Editing a nanobody against a T9SS type B sorting domain-containing protein

The target was a T9SS type B sorting domain-containing protein from Flavobacteriaceae.

Target sequence: MVVEDENGCTAEAQINMEFIDIEIPNFFTPNDDGDNDTWVPENLEGFPRARVEVFDRYGRIITQFGHKGEWDGTYNGSLLPTGDYWYTITLDGGRQFVGNVTLYR

Starting nanobody, numbered sequentially along the chain: EVQLVESGGGLVQAGESLRLSCAASGSTISDEPVGWYRQPPGKQREGVAAIMPNGMELYAESVKGRFAISKANAKNTVYLQMNSLRPEDTAVYYCKVEVDSREYWGQGTQVTVSS

Modelled complex:
């Protein structure tokens, strides 16, 4: 696959094709078993300007990170409980995704 | 048991408006986060908007400025006002709430926007 940017008309600048887009996991299990111990959208590292924000169920900011970051289910060193946490993911060109991820302990 | 019932969907022309309702029973949702999701034909479900107990509203970029989420706590109901509808807004719309660490989803309401 060839990465392309040939359309010349980029209204807020969507590149016609990223060869892999993000995939957003809807859960993780931060229990130090080596599987699903952090939450990060798959392929986020391919989007250098990405910004992820995670909020608790009350709307308070828990963490934020860029394309090389991830979230381990903690806030200020404290383990957060099982439940839904809400996110925004902003990518290049102003693409923004919202939703929730379930933390299971 | 918590139940969510979506309503307000239908067939409309591009540029028109619809207001979706998500009525909850079996628990009070006034202090719970509530989200709206949609599943377009042949695509995966995607987040549309959410309203948090502190009043913060989250929107996908594709709907920002056109859709507004709100709640009527006295009616135990969350709304999605959808203005300036486009054919790409065609989808089944679902509401979702988390109560007592469990997710509850409605059955969905169909929105179809024709040109």
């Amino acid at each position: 696959m060839v990465v392309e940017d040939e359309n010349g008309c980029t209204a807020e600048a969507q590149i016609n094709m990223e060869f892999i887009d993000i995939e957003i996991p809807n859960f993780f299990t931060p229990n130090d078993d080596g599987d699903n111990d952090t939450w990060v959208p798959e392929n986020l590292e391919g989007f250098p300007r990405a910004r992820v924000e995670v909020f608790d169920r009350y709307g308070r900011i828990i963490t934020q990170f860029g394309h090389k970051g991830e979230w381990d289910g903690t806030y200020n060193g404290s383990l957060l409980p099982t439940g839904d946490y809400w996110y925004t993911i902003t990518l290049d060109g102003g693409r923004q995704f919202v939703g929730n991820v379930t933390l299971y302990r | 048991e918590v139940q969510l019932v979506e309503s307000g969907g239908g067939l409309v022309q591009a540029g028109e408006s619809l207001r979706l309702s998500c009525a909850a029973s079996g628990s009070t949702i006034s202090d719970e986060p509530v989200g709206w999701y949609r599943q377009p034909p042949g695509k995966q479900r995607e987040g549309v908007a959410a309203i948090m107990p502190n009043g913060m509203e989250l929107y996908a970029e594709s709907v920002k400025g056109r859709f507004a989420i709100s709640k009527a706590n006295a009616k135990n109901t969350v709304y999605l006002q959808m203005n300036s509808l486009r054919p790409e807004d065609t989808a089944v719309y679902y509401c979702k709430v988390e109560v007592d660490s469990r997710e509850y989803w409605g059955q969905g309401t169909q929105v179809t926007v024709s040109s």

All structures and changes in binding described here were computed, and none was measured in the lab.

The first design carried M52I+L58W+E103R. In the binder's CDR2, Met52 lay against target Arg57, Gly59 and Trp86, and Leu58 against target Thr88 and Val98. In CDR3, Glu103 sat beside target Asp84 and hydrogen-bonded to target Asn100 and Thr102. On the matter of these edits, predicted binding suffered greatly relative to the start. The variant could not be placed reliably on the target. Branching at 52 or extra bulk at 58 or 103 may have spoiled the fit, but the effects could not be separated.

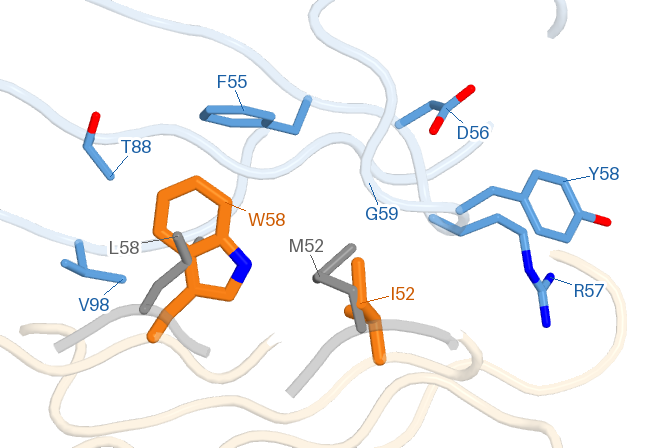
L58W and M52I, with old side chains in gray, new ones in orange, and target residues including Arg57, Thr88 and Val98 in blue. Dashes in these pictures mark polar contacts in a single prediction; the text goes by what most predictions agree on, which may be fewer bonds.

The next design combined P33E+N54S+E98N. Binder Pro33, in CDR1, rested on target Arg57 and Trp86, while Asn54, in CDR2, hydrogen-bonded to the target backbone at Tyr58 and Gly59. Glu98, in CDR3, formed a salt bridge with target Arg57 and a hydrogen bond to the backbone of target Asp84. Predicted affinity for this set was severely compromised. No dependable arrangement of the complex emerged. Putting a charge beside the tryptophan ring and removing the arginine's partner were both plausible costs.

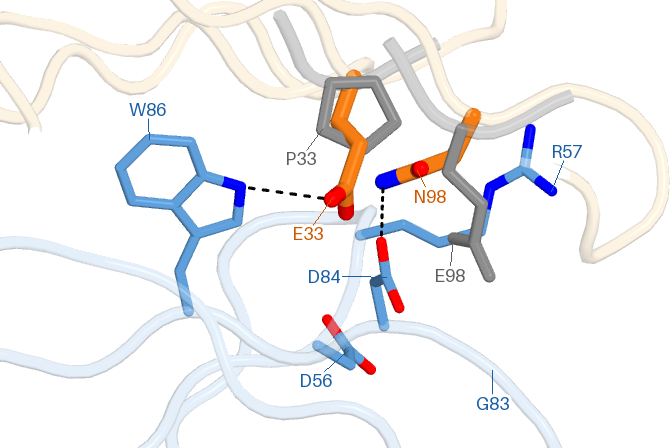
E98N and P33E near target Arg57, Asp84 and Trp86.

Then came G35A+A50G+E98A. Binder Gly35, in CDR1, grazed target Trp86, Ala50 in CDR2 sat against that same residue, and Glu98 engaged target Arg57 and Asp84. When it came to this trio, modelled binding got much worse, and the start remained the running best. The new contacts were too uncertain to read. The edits may have reshaped the seat for the tryptophan, and alanine could not supply the glutamate's polar side-chain bonds.

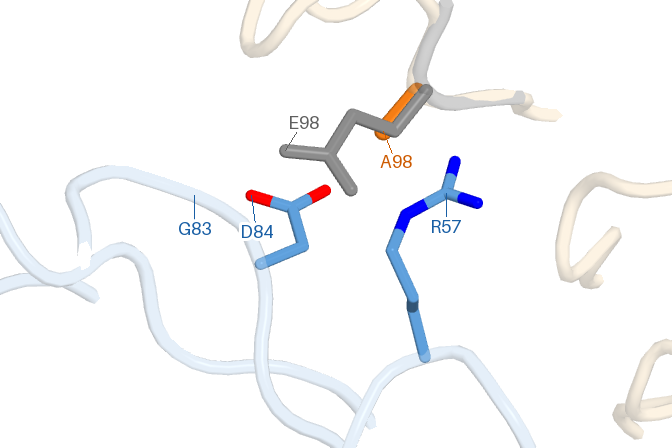
E98A laid onto the earlier design's pose, with target Arg57, Gly83 and Asp84.

The single edit L58F replaced the binder leucine that met target Thr88 and Val98. On the matter of L58F, predicted binding suffered heavily. Although the complex was left unresolved, this time the loss belonged to one position. Both side chains are hydrophobic, so shape was the likely issue: a rigid, flat ring may not settle against these strand residues as leucine did.

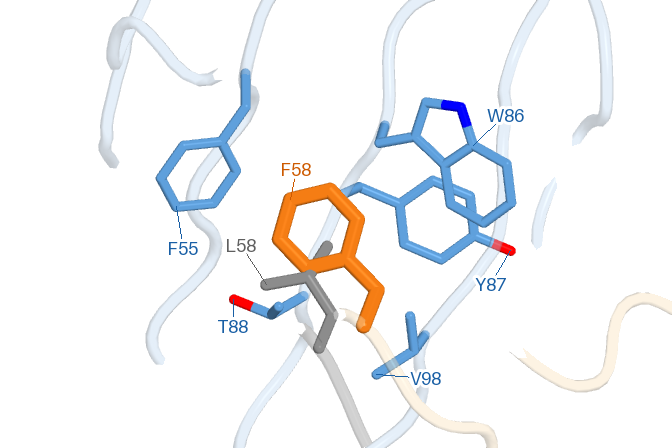
L58F among target Phe55, Trp86, Thr88 and Val98.

In D31H+G35Q+E98R, the binder's CDR1 residues Asp31 and Gly35, which only brushed target Arg57 and Trp86 respectively, changed along with Glu98, a salt-bridge partner of that arginine. Computed affinity for the combination was badly compromised. With no trustworthy structure, the reason could only be inferred. An arginine at 98 might repel target Arg57, and glutamine might not fit where glycine had been.

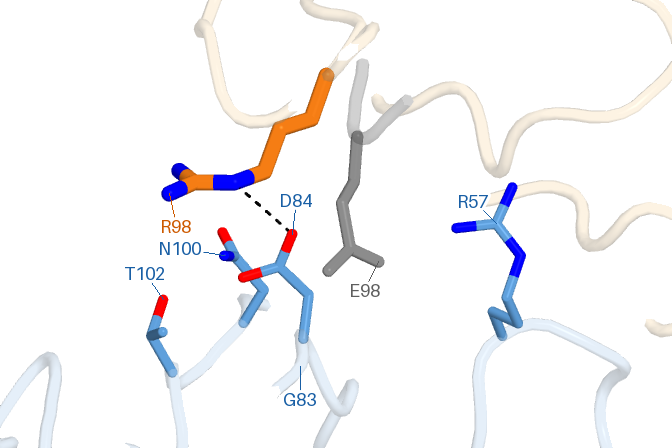
E98R near target Arg57, Asp84, Asn100 and Thr102.

P53V altered the binder's CDR2 proline, which leaned on target Arg57 and Tyr58. Now, when it came to P53V, predicted binding got better, and this design became the running best. Valine kept both contacts and added a backbone-to-backbone hydrogen bond with target Arg57. Proline has no amide hydrogen to donate, so freeing that backbone group probably helped. Elsewhere, binder Asp31 and Ser101 gained hydrogen bonds to target Arg57 and Thr82 respectively, while binder Asn54 let go of target Gly59 and binder Glu98 lost its backbone bond to the arginine.

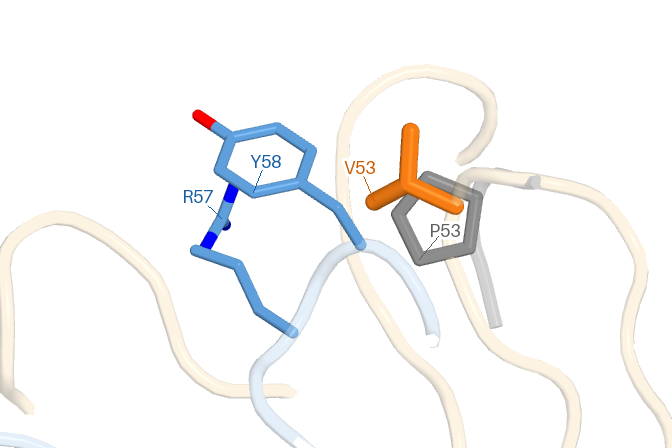
P53V beside target Arg57 and Tyr58.

With Val53 carried forward, E103W replaced the binder glutamate that bonded to target Asn100 and Thr102 while lying near the like charge of target Asp84. On the matter of E103W, modelled binding suffered. Tryptophan hydrogen-bonded to target Asp84 and lay against it and Thr102, but the old hydrogen bonds disappeared. So did the links from binder Lys96, Glu98 and Ser101 to target Trp86, Arg57 and Thr82 respectively. The large ring may have nudged CDR3 out of place.

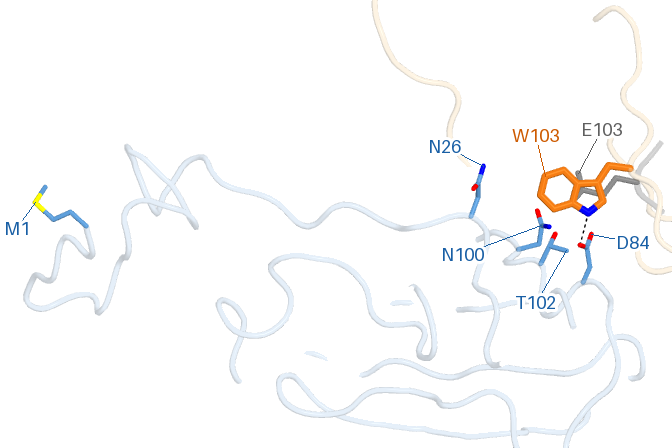
E103W with target Asp84, Asn100 and Thr102.

P33M changed the binder's CDR1 proline, seated against target Arg57 and Trp86. Predicted affinity for P33M was sharply compromised. Methionine still reached the arginine but no longer the tryptophan. Despite some new contacts in CDR2, the binder's framework Tyr37 lost its contact with target Gly99 and its hydrogen bonds to target Asn100. A long side chain here seemed to shift the binder enough to loosen another part of the interface.

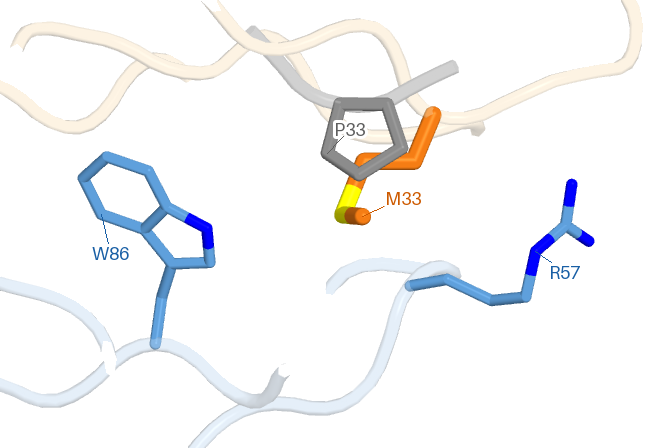
P33M beside target Arg57 and Trp86.

E103K reversed the charge of binder Glu103, the neighbor of target Asp84, Asn100 and Thr102. When it came to E103K, computed binding got worse. Lysine touched and hydrogen-bonded to target Thr102, yet made no salt bridge with Asp84, and the same surrounding CDR3 contacts vanished as with tryptophan. Its length may have suited the site poorly. An opposite charge nearby offers little unless the geometry lets the pair meet.

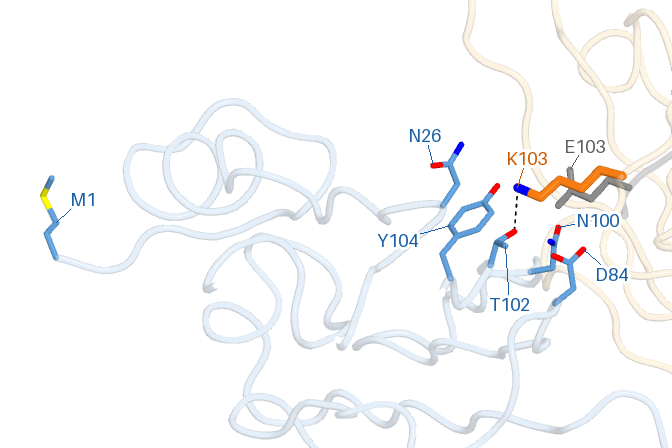
E103K with target Asp84, Asn100, Thr102 and Tyr104.

G35S+N54G+L58A followed. Binder Gly35 lay at the edge of target Trp86, binder Asn54 bonded to the backbone of target Tyr58, and binder Leu58 now nestled against target Phe55, Thr88 and Val98. On the matter of this combination, predicted binding suffered greatly. No binding orientation could be assigned with confidence. Alanine may have left the hydrophobic patch underfilled, though either of the other edits could also have contributed.

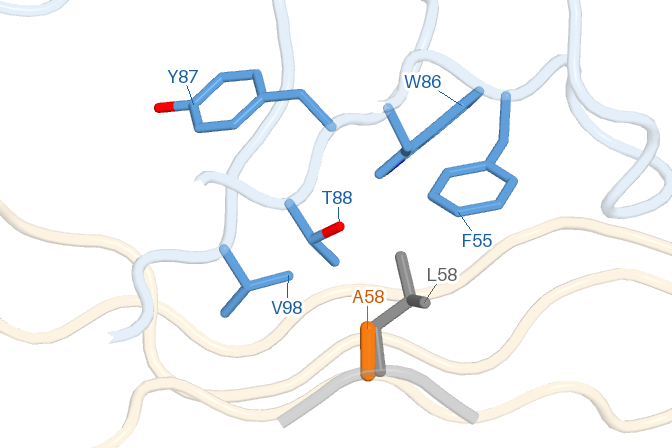
L58A among target Phe55, Trp86, Thr88 and Val98.

The next design was P33A+M56L+E103Q. Binder Pro33 contacted target Arg57 and Trp86, Met56 in CDR2 covered target Phe55 and Gly59, and binder Glu103 met target Asp84, Asn100 and Thr102. Expected affinity for this set was improved, and all three edits joined Val53 in the running best. Ala33 kept both of proline's partners, Leu56 kept target Phe55, and Gln103 traded its former contacts for a hydrogen bond to target Asp84. Binder Tyr37 reached target Trp86, and binder Asn54 gained contacts with target Tyr58 and Gly59.

A small residue at 33 may have let the surfaces settle together, but no edit could be credited alone. The salt bridge from binder Glu98 to target Arg57 and the contact from binder Lys96 to target Trp86 were lost here too, so those losses alone probably did not explain E103W and E103K.

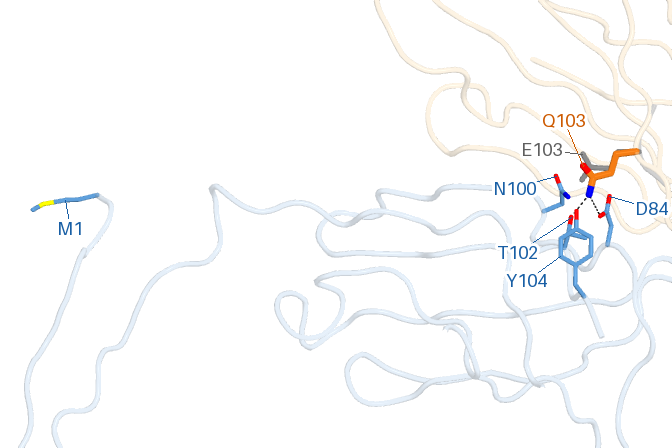
E103Q with target Asp84, Asn100, Thr102 and Tyr104.

L58Y+Y59F+S101R spanned CDR2 and CDR3. Binder Leu58 sat on target Phe55, Thr88 and Val98, the backbone of binder Tyr59 bonded to target Gln96, and binder Ser101 bonded to the backbone of target Thr82. When it came to these edits, predicted binding got far worse. The binder's placement became uncertain. Tyrosine at 58 was a natural suspect, given the result with phenylalanine, although this design did not isolate it.

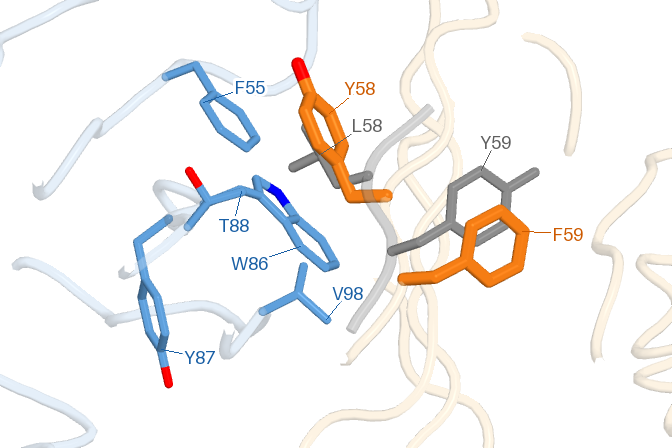
L58Y and Y59F near target Phe55, Thr88 and Val98.

T28S removed a methyl group from a binder CDR1 residue that had no lasting contact with the target. On the matter of T28S, modelled binding improved, and the edit was carried into the running best. Serine made no persistent contact either, so the contacts did not explain the gain.

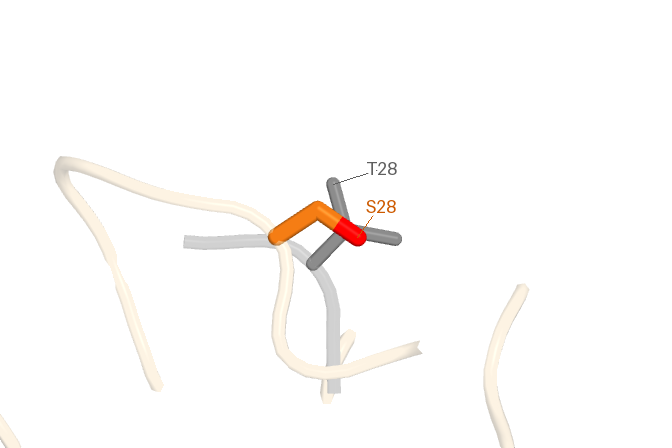
T28S, with no target residue near enough to draw.

Q103E restored the binder's original glutamate in place of the glutamine bonded to target Asp84. Predicted affinity for Q103E was essentially unaltered, and Gln103 stayed. Glutamate recovered its hydrogen bonds to target Asn100 and Thr102 but again faced the negative Asp84, effects that may have cancelled. This suggested that the earlier three-edit gain owed more to P33A, M56L or both.

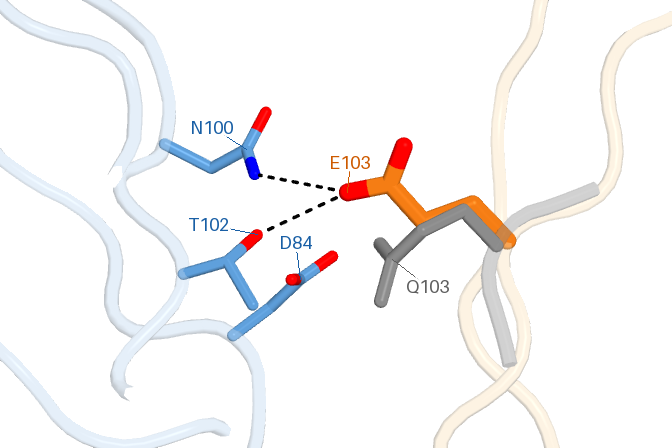
Q103E with target Asp84, Asn100 and Thr102.

D31N+V99I+S101Y came next. Binder Asp31 and Ser101 by now only skimmed target Arg57 and Thr82 respectively, and Val99 in CDR3 had no regular partner on the target. When it came to this trio, computed binding stayed about where it was, and the edits were not kept. Tyr101 settled against target Thr82, while Asn31 and Ile99 added nothing new. These positions appeared peripheral enough to tolerate the changes.

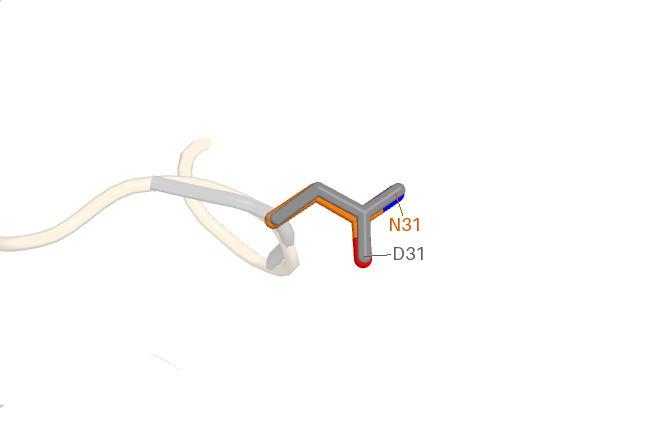
D31N, with no target residue within drawing distance.

D31N was also tried alone, removing the charge from the binder aspartate at the fringe of target Arg57. On the matter of D31N, predicted binding was largely unaffected, and the running best stood. Asparagine made the same glancing contact, suggesting that this charge contributed little.

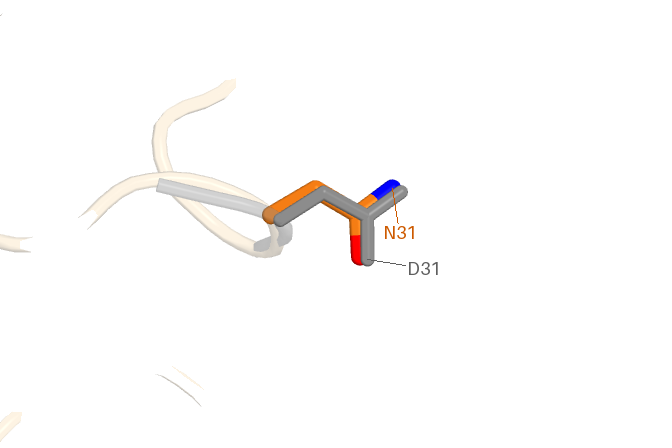
D31N as a single edit, with no target residue close enough to show.

The best design overall carried T28S+P33A+P53V+M56L+E103Q. It was predicted to bind far better than the start, with a confidently modelled interface.

Final sequence: EVQLVESGGGLVQAGESLRLSCAASGSSISDEAVGWYRQPPGKQREGVAAIMVNGLELYAESVKGRFAISKANAKNTVYLQMNSLRPEDTAVYYCKVEVDSRQYWGQGTQVTVSS

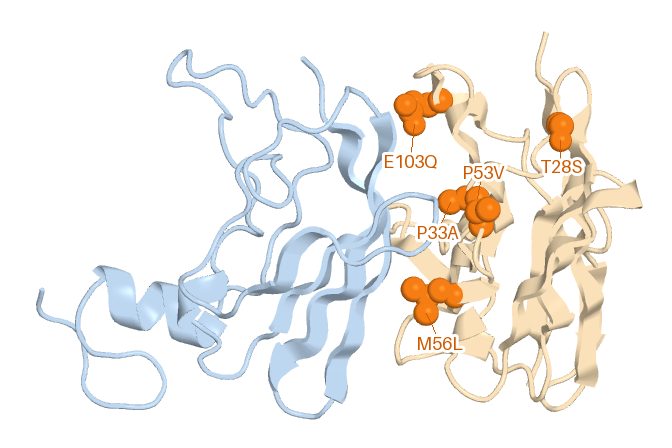
The whole final complex, with the target in pale blue, the binder in pale orange and the side chains that differ from the start as orange spheres.

Taken together, the predictions favored a binder fitted closely around target Arg57 and Trp86. On the binder, that meant acidic Glu32 to pair with the arginine, small Ala33 and Ala50 against the tryptophan, Met52 spanning both, and Val53 and Asn54 offering backbone hydrogen bonds to the target loop. Aliphatic Leu56 and Leu58 covered the patch formed by target Phe55, Thr88 and Val98. Binder Tyr37, Tyr59 and Glu61 hydrogen-bonded along the target strand bearing Gln96 and Asn100, while binder Lys96 and Glu98 held target Asp84 by its charge and its backbone respectively. Glutamine and glutamate served about equally at binder position 103, and serine was preferred at 28 for no evident reason.

The predictions disfavored an aromatic ring at binder position 58, a long methionine at 33, and tryptophan or lysine at 103. Every design that replaced binder Gly35 or Glu98 also fared much worse, always alongside other edits, so keeping both was the cautious choice.